# A minibinder against a Tc1-like transposase domain

The surface we are looking at combined a largely hydrophobic stretch of β-strands, a proline-rich loop and the target's N-terminal segment. It belonged to a Tc1-like transposase DDE domain-containing protein from Cyanophyceae, and a 69-residue minibinder covered it with its second and third helices.

Here is the target: MQAVSPENLIFIDEAGVNISLIRRLARATKGQRAHGTRPQKRSKNVSVIGAIGLKGIITKYSLLGATDGLTFEAFISQNLVPQLWEGACVVMDNCSIHKGGEIEKLIEAAGAKVIYLPPYSPDFSPIENCWSKIKSILRSIGARNYPDLAQAIEAAFKKVSLNDIRNWFTHCCYCTSLD

And here is the starting binder: SMSMKELKAYFDRKFEAGRDEKPNDVYASAHKDLRDYLKANPDNPDFQSEEAQKEMYRYLFMLQLKMVA

Predicted structure:
């Protein structure tokens, strides 16, 4: 029996995604490109903020452009805190936008705790595996504009199963495997 | 110089002694101790690989999680 209670762990992270500029179907048509039309130019990433635990996707948020401290604080206060429970342990990397004093206060007021990941430790974070799956699904969809990308992000998160998350927690050594 | 087992035992005692402190503060102190030890002992055969060093950093992180679990 492990001394750590993995059902109380929530991993938060951010990822950048963007519209696809590659024409998947046009690439299957060899020797052709879309003459007379320019590929849509990628101008800004969409930032996706996600929170996962063994209970599932706890919450998520996306926005056009970069995440900053005020946006992250709003995510914490409006999206995360209503989902927290007494004894939850919120784990995130140790970057400056995560370390605002208001963020820790908001989480602790809900009865939870904040723990920071060590530097350069993606293999300690199950949400890294989640981003890999999300990005793979987004590449397959190939959204060509930002409204379609928003719909694709929603669809990708719905494909993340509880079994996926448990496998990722097990891979990061928070859970045991019976096999 | 200390073996990996002896270094883990040192950190077990450090986290037990700090059990009433904030977990992030105990971890930060332990992280500094580990970094300083590795710098002072570059030839220690237990710690020549990146995997061995990462095992110690993971050990410290797991001790930190035990403080809140």

Every structure and outcome here was computed, and none was measured in an assay. Each trial made one substitution in the best binder so far, which I will call the template, and was compared with it.

## V68I

In our computational screen, V68I was predicted to weaken binding. The binder's V68, near the end of helix 3, had rested against target K113 and I115. With isoleucine, no reliable complex emerged. Perhaps even one extra carbon crowded this spot. Valine stayed.

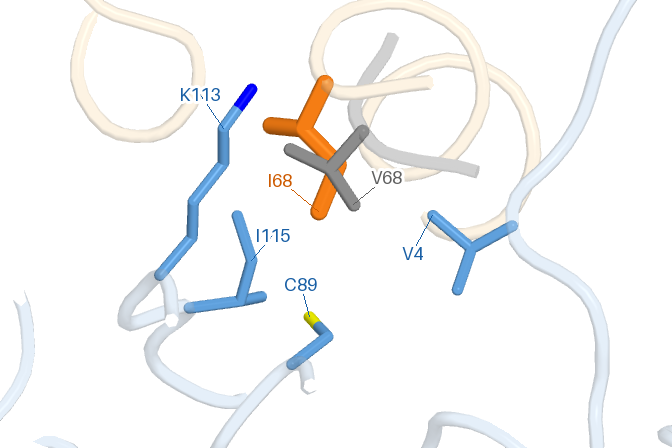
V68I is shown near target V4, C89, K113 and I115, with the old side chain gray, the new one orange and target residues blue. Throughout, dashed lines are the polar contacts of just the one model drawn; the text counts only contacts that most of the models share.

## L65E

The predictions classed L65E as affinity-reducing. On helix 3, the binder's leucine had packed against target V4, I115 and Y174, whereas the glutamate variant could not be placed with confidence. Burying a charge among those hydrophobic groups was probably costly, and leucine was retained.

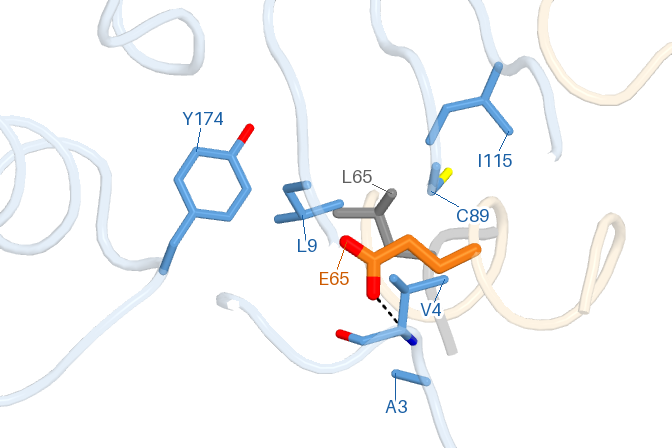
L65E is shown near target V4, L9, I115 and Y174.

## F61K

Against the target, F61K made for a far worse predicted binder. The phenylalanine on helix 3 had reached target I115, L117, P118, F124 and Y174. Lysine left the binding arrangement uncertain, presumably because a flexible, charged chain was a poor replacement for a broad nonpolar ring. F61 stayed.

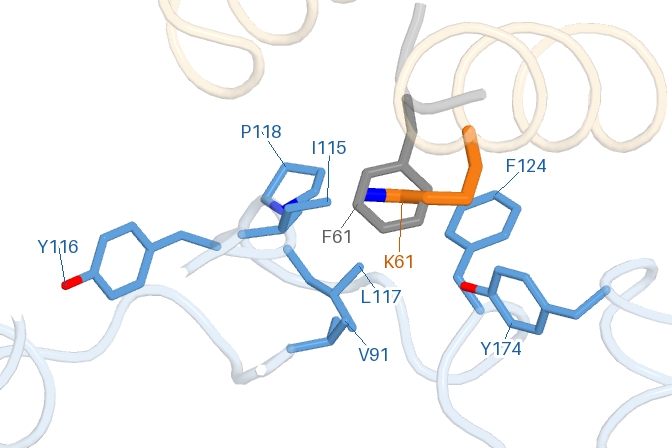
F61K is shown among target I115, L117, P118, F124 and Y174.

## K66F

Our screen predicted that K66F would leave binding about unchanged. Late in helix 3, the binder's lysine had touched target A3. Phenylalanine kept that contact and added target M1, but covering more of the chain's tip apparently bought little. The template kept lysine.

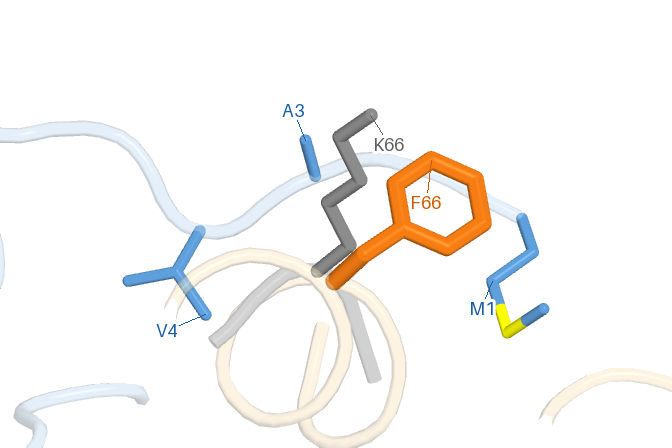
K66F is shown beside target M1, A3 and V4.

## Q53K

Q53K was classed as roughly neutral for predicted affinity. Neither glutamine nor lysine at this helix 3 position made lasting contact with the target, so the added charge probably had little to act on. It was not carried forward.

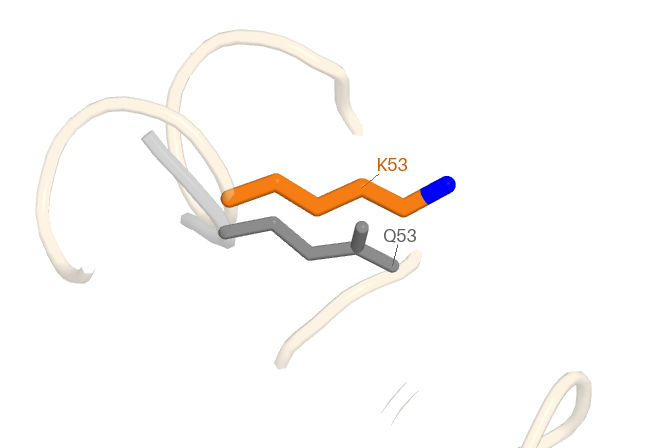
Q53K is shown with no target residue close enough to draw.

## P23N

P23N made for a worse binder in the predictions. Proline, at the start of the binder's helix 2, had leaned on target I115, and asparagine gave no dependable model of the complex. Proline may have supplied both a nonpolar surface and a rigid start to the helix, so P23 remained.

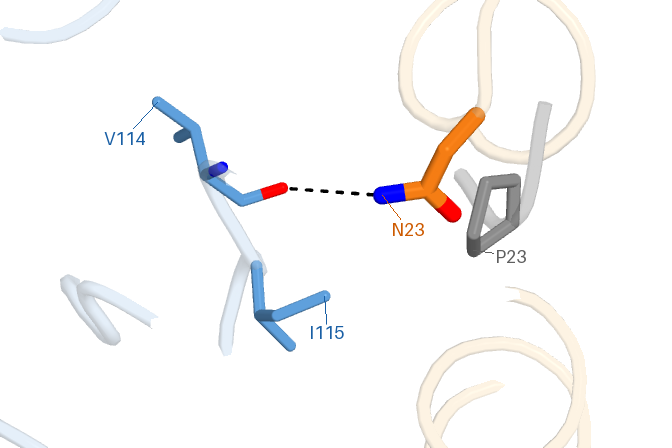
P23N is shown beside target V114 and I115.

## Q64V

In our screen, Q64V was predicted to strengthen binding. Both glutamine and valine packed from helix 3 against target I115, but a compact hydrocarbon plausibly suited that isoleucine better than a polar amide.

Notice that the neighbors shifted too. Binder Y27 gained target I115, binder H31 gained P118, and binder L65 traded I115 for L9, while binder F61 let go of P118 and F124. The benefit may partly have reflected this resettling. The Q64V design became the template.

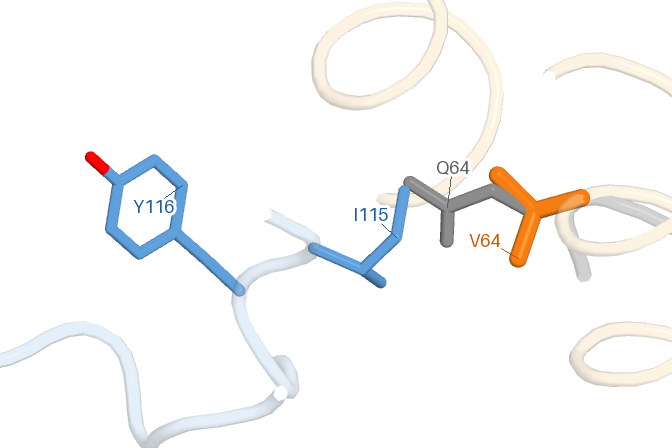
Q64V is shown beside target I115 and Y116.

## K66L

K66L fell in the affinity-reducing class, as computed. Leucine exchanged the lysine's contact with target A3 for M1 and V4, and over on helix 2, binder Y27 lost target I115. Since phenylalanine had been tolerated here, hydrophobicity alone was an unlikely cause, and a shift in the binder's seating seemed more plausible. Lysine stayed.

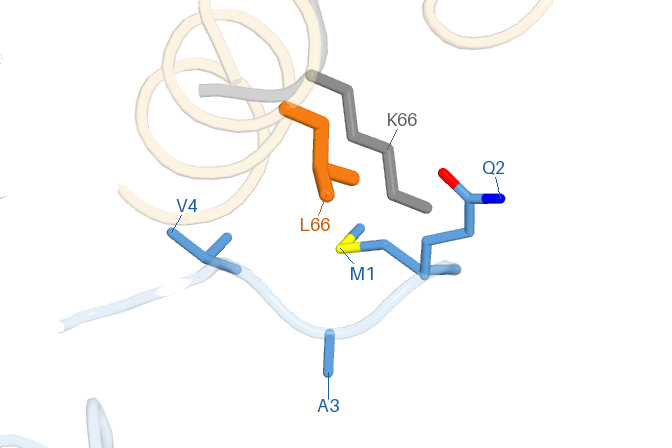
K66L is shown beside target M1, Q2, A3 and V4.

## H31F

Against this target, H31F yielded a worse predicted binder. The histidine on helix 2 had packed on target P118 and hydrogen-bonded to target S121. Phenylalanine touched P118 and P119 but could not form that bond. Binder F61 regained target P118, while binder Y27 lost I115. Extra packing apparently did not make up for these losses, and histidine was kept.

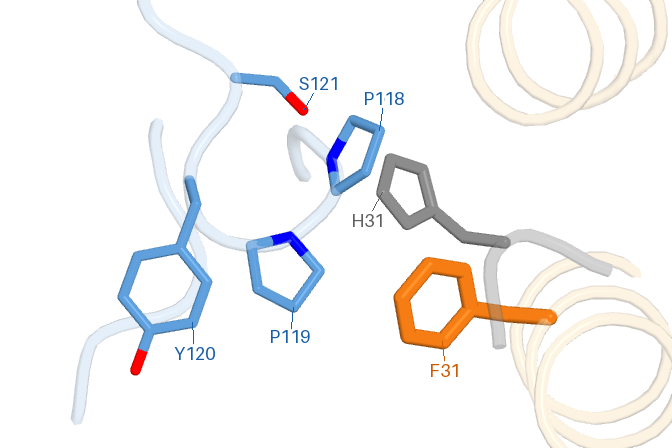
H31F is shown against target P118, P119, Y120 and S121.

## V64I

The screen predicted weaker binding for V64I. Isoleucine on helix 3 still met target I115, as valine had, but binder Y27 lost I115 and binder L65 lost target L9. Both contacts had arrived with valine, which suggested that the larger side chain disturbed the surrounding fit. V64 remained.

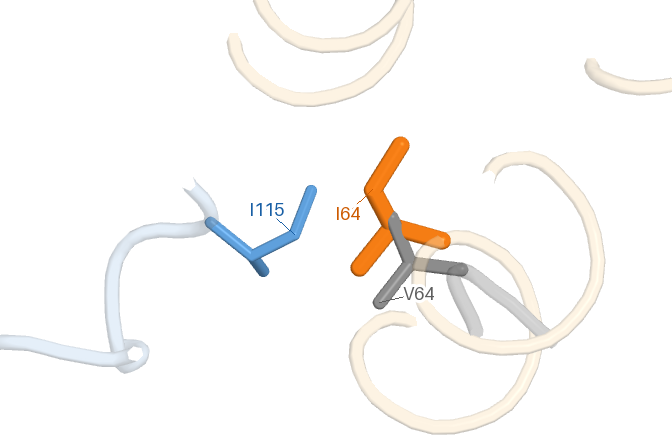
V64I is shown against target I115.

## A28H

The predicted classification for A28H was affinity-enhancing. Alanine on helix 2 had made no persistent contact with the target. Histidine reached across to pack on target Y116 and P118 and to hydrogen-bond with the Y116 backbone. Its ring, flat yet polar, probably suited a site offering both packing surface and an accessible backbone group. H28 joined V64 in the template.

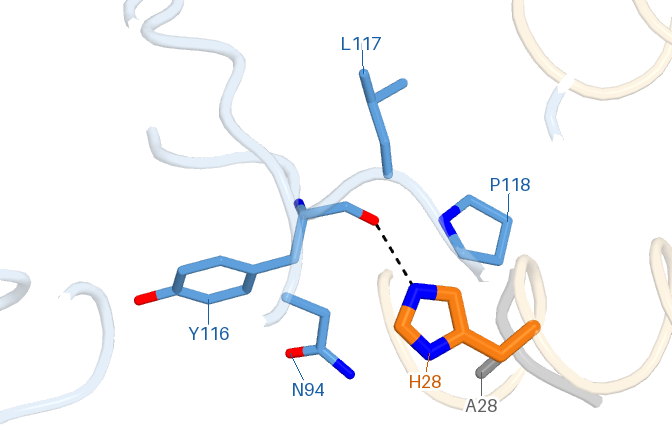
A28H is shown near target N94, Y116, L117 and P118.

## V68Q

V68Q made for a far worse binder in the modelling. In this template, the valine on helix 3 had sat against target I115, and glutamine produced no trustworthy bound arrangement. Together with the isoleucine result, this suggested a spot that wanted a small nonpolar side chain. Valine was retained.

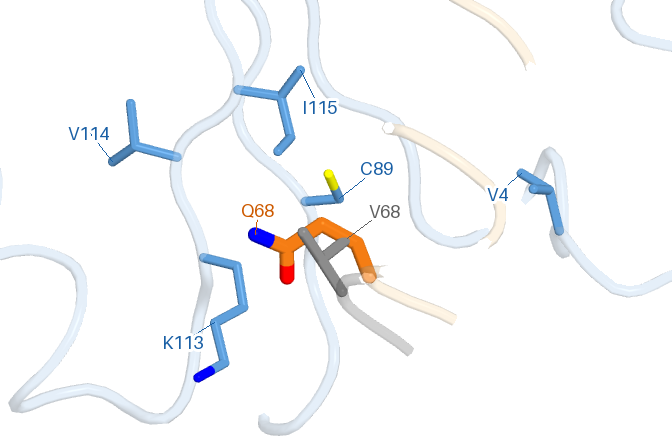
V68Q is shown near target V4, C89, K113 and I115.

## L65Y

In our computational screen, L65Y was predicted to improve binding. The leucine on helix 3 had packed on target V4 and L9, with a backbone-to-backbone hydrogen bond to V4. Tyrosine lacked that bond but kept the packing, extended it to target C89 and I115, and hydrogen-bonded to the backbone of target S5.

Nearby, binder F61 gained target I115 and binder M62 gained A3 and V4, although binder A69 lost A3. Unlike glutamate, tyrosine could plausibly fill this hydrophobic space while offering an uncharged polar tip. Y65 entered the template.

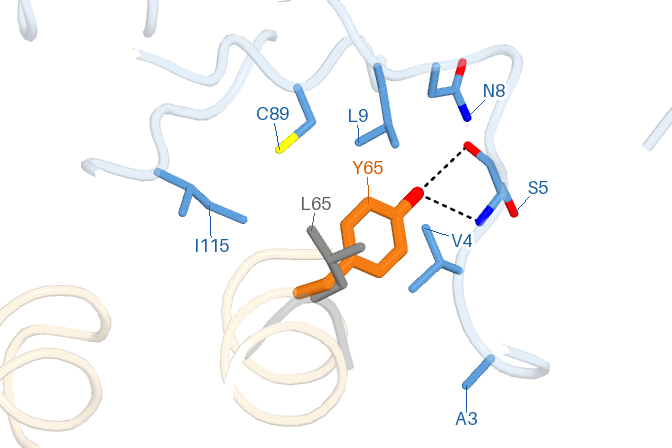
L65Y is shown among target V4, S5, L9, C89 and I115.

## Y57I

Y57I was computed to be affinity-reducing. The tyrosine on helix 3 had lain against target P122, whereas isoleucine touched target F124 instead. Binder Y59 and M62 picked up target M1, but binder F61 lost L117. Aromatic rings often pack well on proline, and giving up that pairing may have unsettled F61 too. Tyrosine stayed.

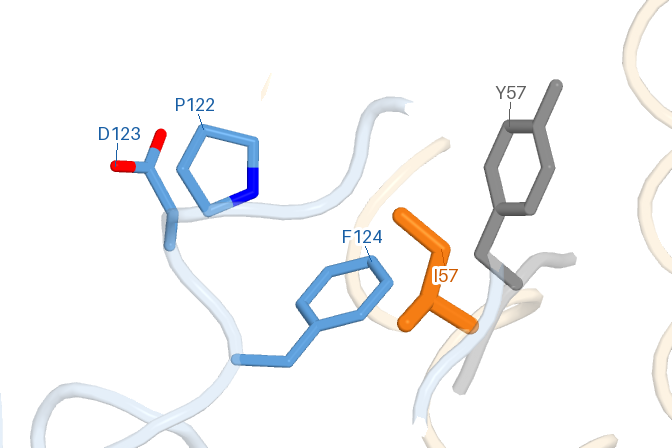
Y57I is shown near target P122, D123 and F124.

## H31V

Against the target, H31V gave a far worse predicted binder. By now the histidine on helix 2 showed only packing on target P118, which valine preserved. However, binder R35 lost target Y120 and binder K66 lost A3. With phenylalanine also disfavored, histidine's shape and polarity may both have mattered, though the contacts did not fully explain so large a drop. H31 remained.

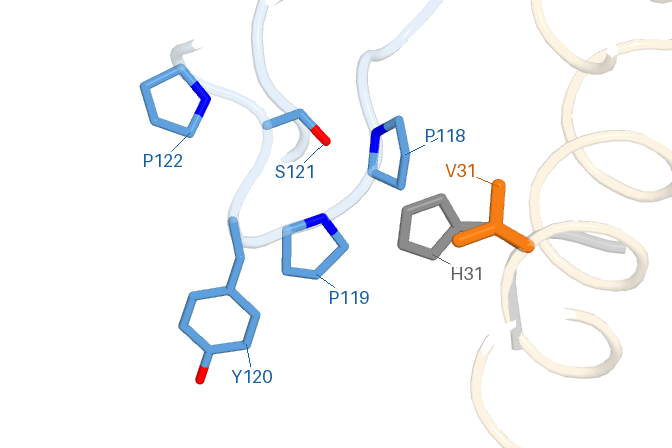
H31V is shown against the target loop from P118 to P122.

## K66E

Our screen predicted essentially unchanged binding for K66E. Glutamate on helix 3 touched target A3 just as lysine had, so the sign of the charge seemed to matter little here. The template kept lysine.

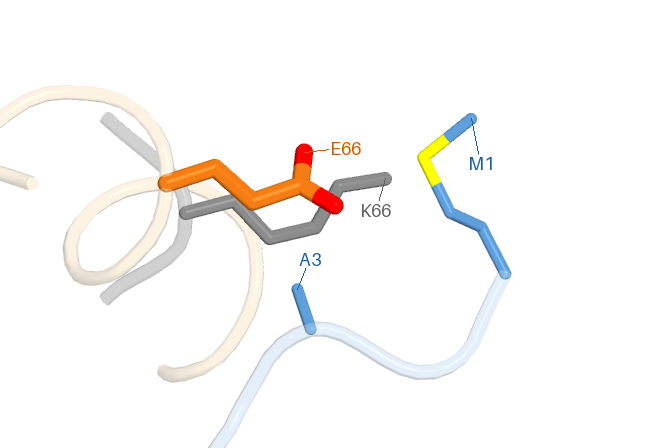
K66E is shown beside target M1 and A3.

## What this target wanted

The best design overall carried A28H/Q64V/L65Y. It was predicted to bind far better than the starting binder, and its interface was modelled with confidence.

Its sequence was: SMSMKELKAYFDRKFEAGRDEKPNDVYHSAHKDLRDYLKANPDNPDFQSEEAQKEMYRYLFMLVYKMVA

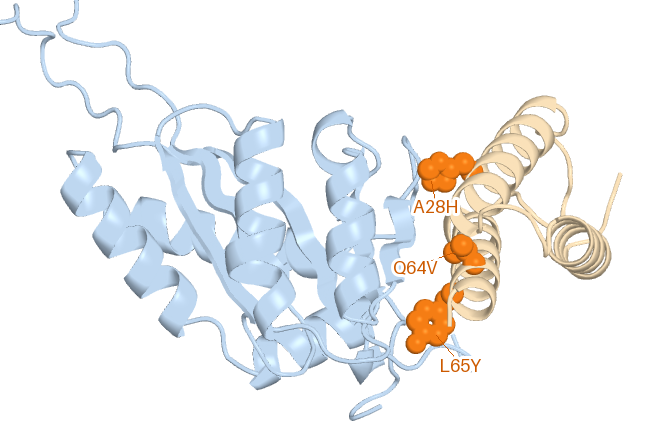
The final complex is shown with the target pale blue, the binder pale orange and the side chains changed from the start as orange spheres.

So what did the predictions favor? On binder helix 3, they favored a closely fitted hydrophobic face around target I115. That meant phenylalanine at 61, small valines at 64 and 68, and a tyrosine at 65 that reached target L9 and C89 and bonded to the S5 backbone. Beside these, the binder's aromatic Y57 covered target P122.

On binder helix 2, they favored proline at 23 and polar histidine rings at 28 and 31, next to target P118. Binder N24 and H28 hydrogen-bonded to the backbone of the target strand, and binder Y27 spanned target I115 and P118, although N24 and Y27 were never varied.

The predictions argued against charge at binder positions 61 and 65, against isoleucine or glutamine at 64 and 68, and against purely nonpolar replacements for H31. Position 53 tolerated lysine, and position 66 accepted phenylalanine or glutamate but not leucine. Above all, they favored side chains sized to their sites, with polar groups placed where the target offered a hydrogen-bonding partner.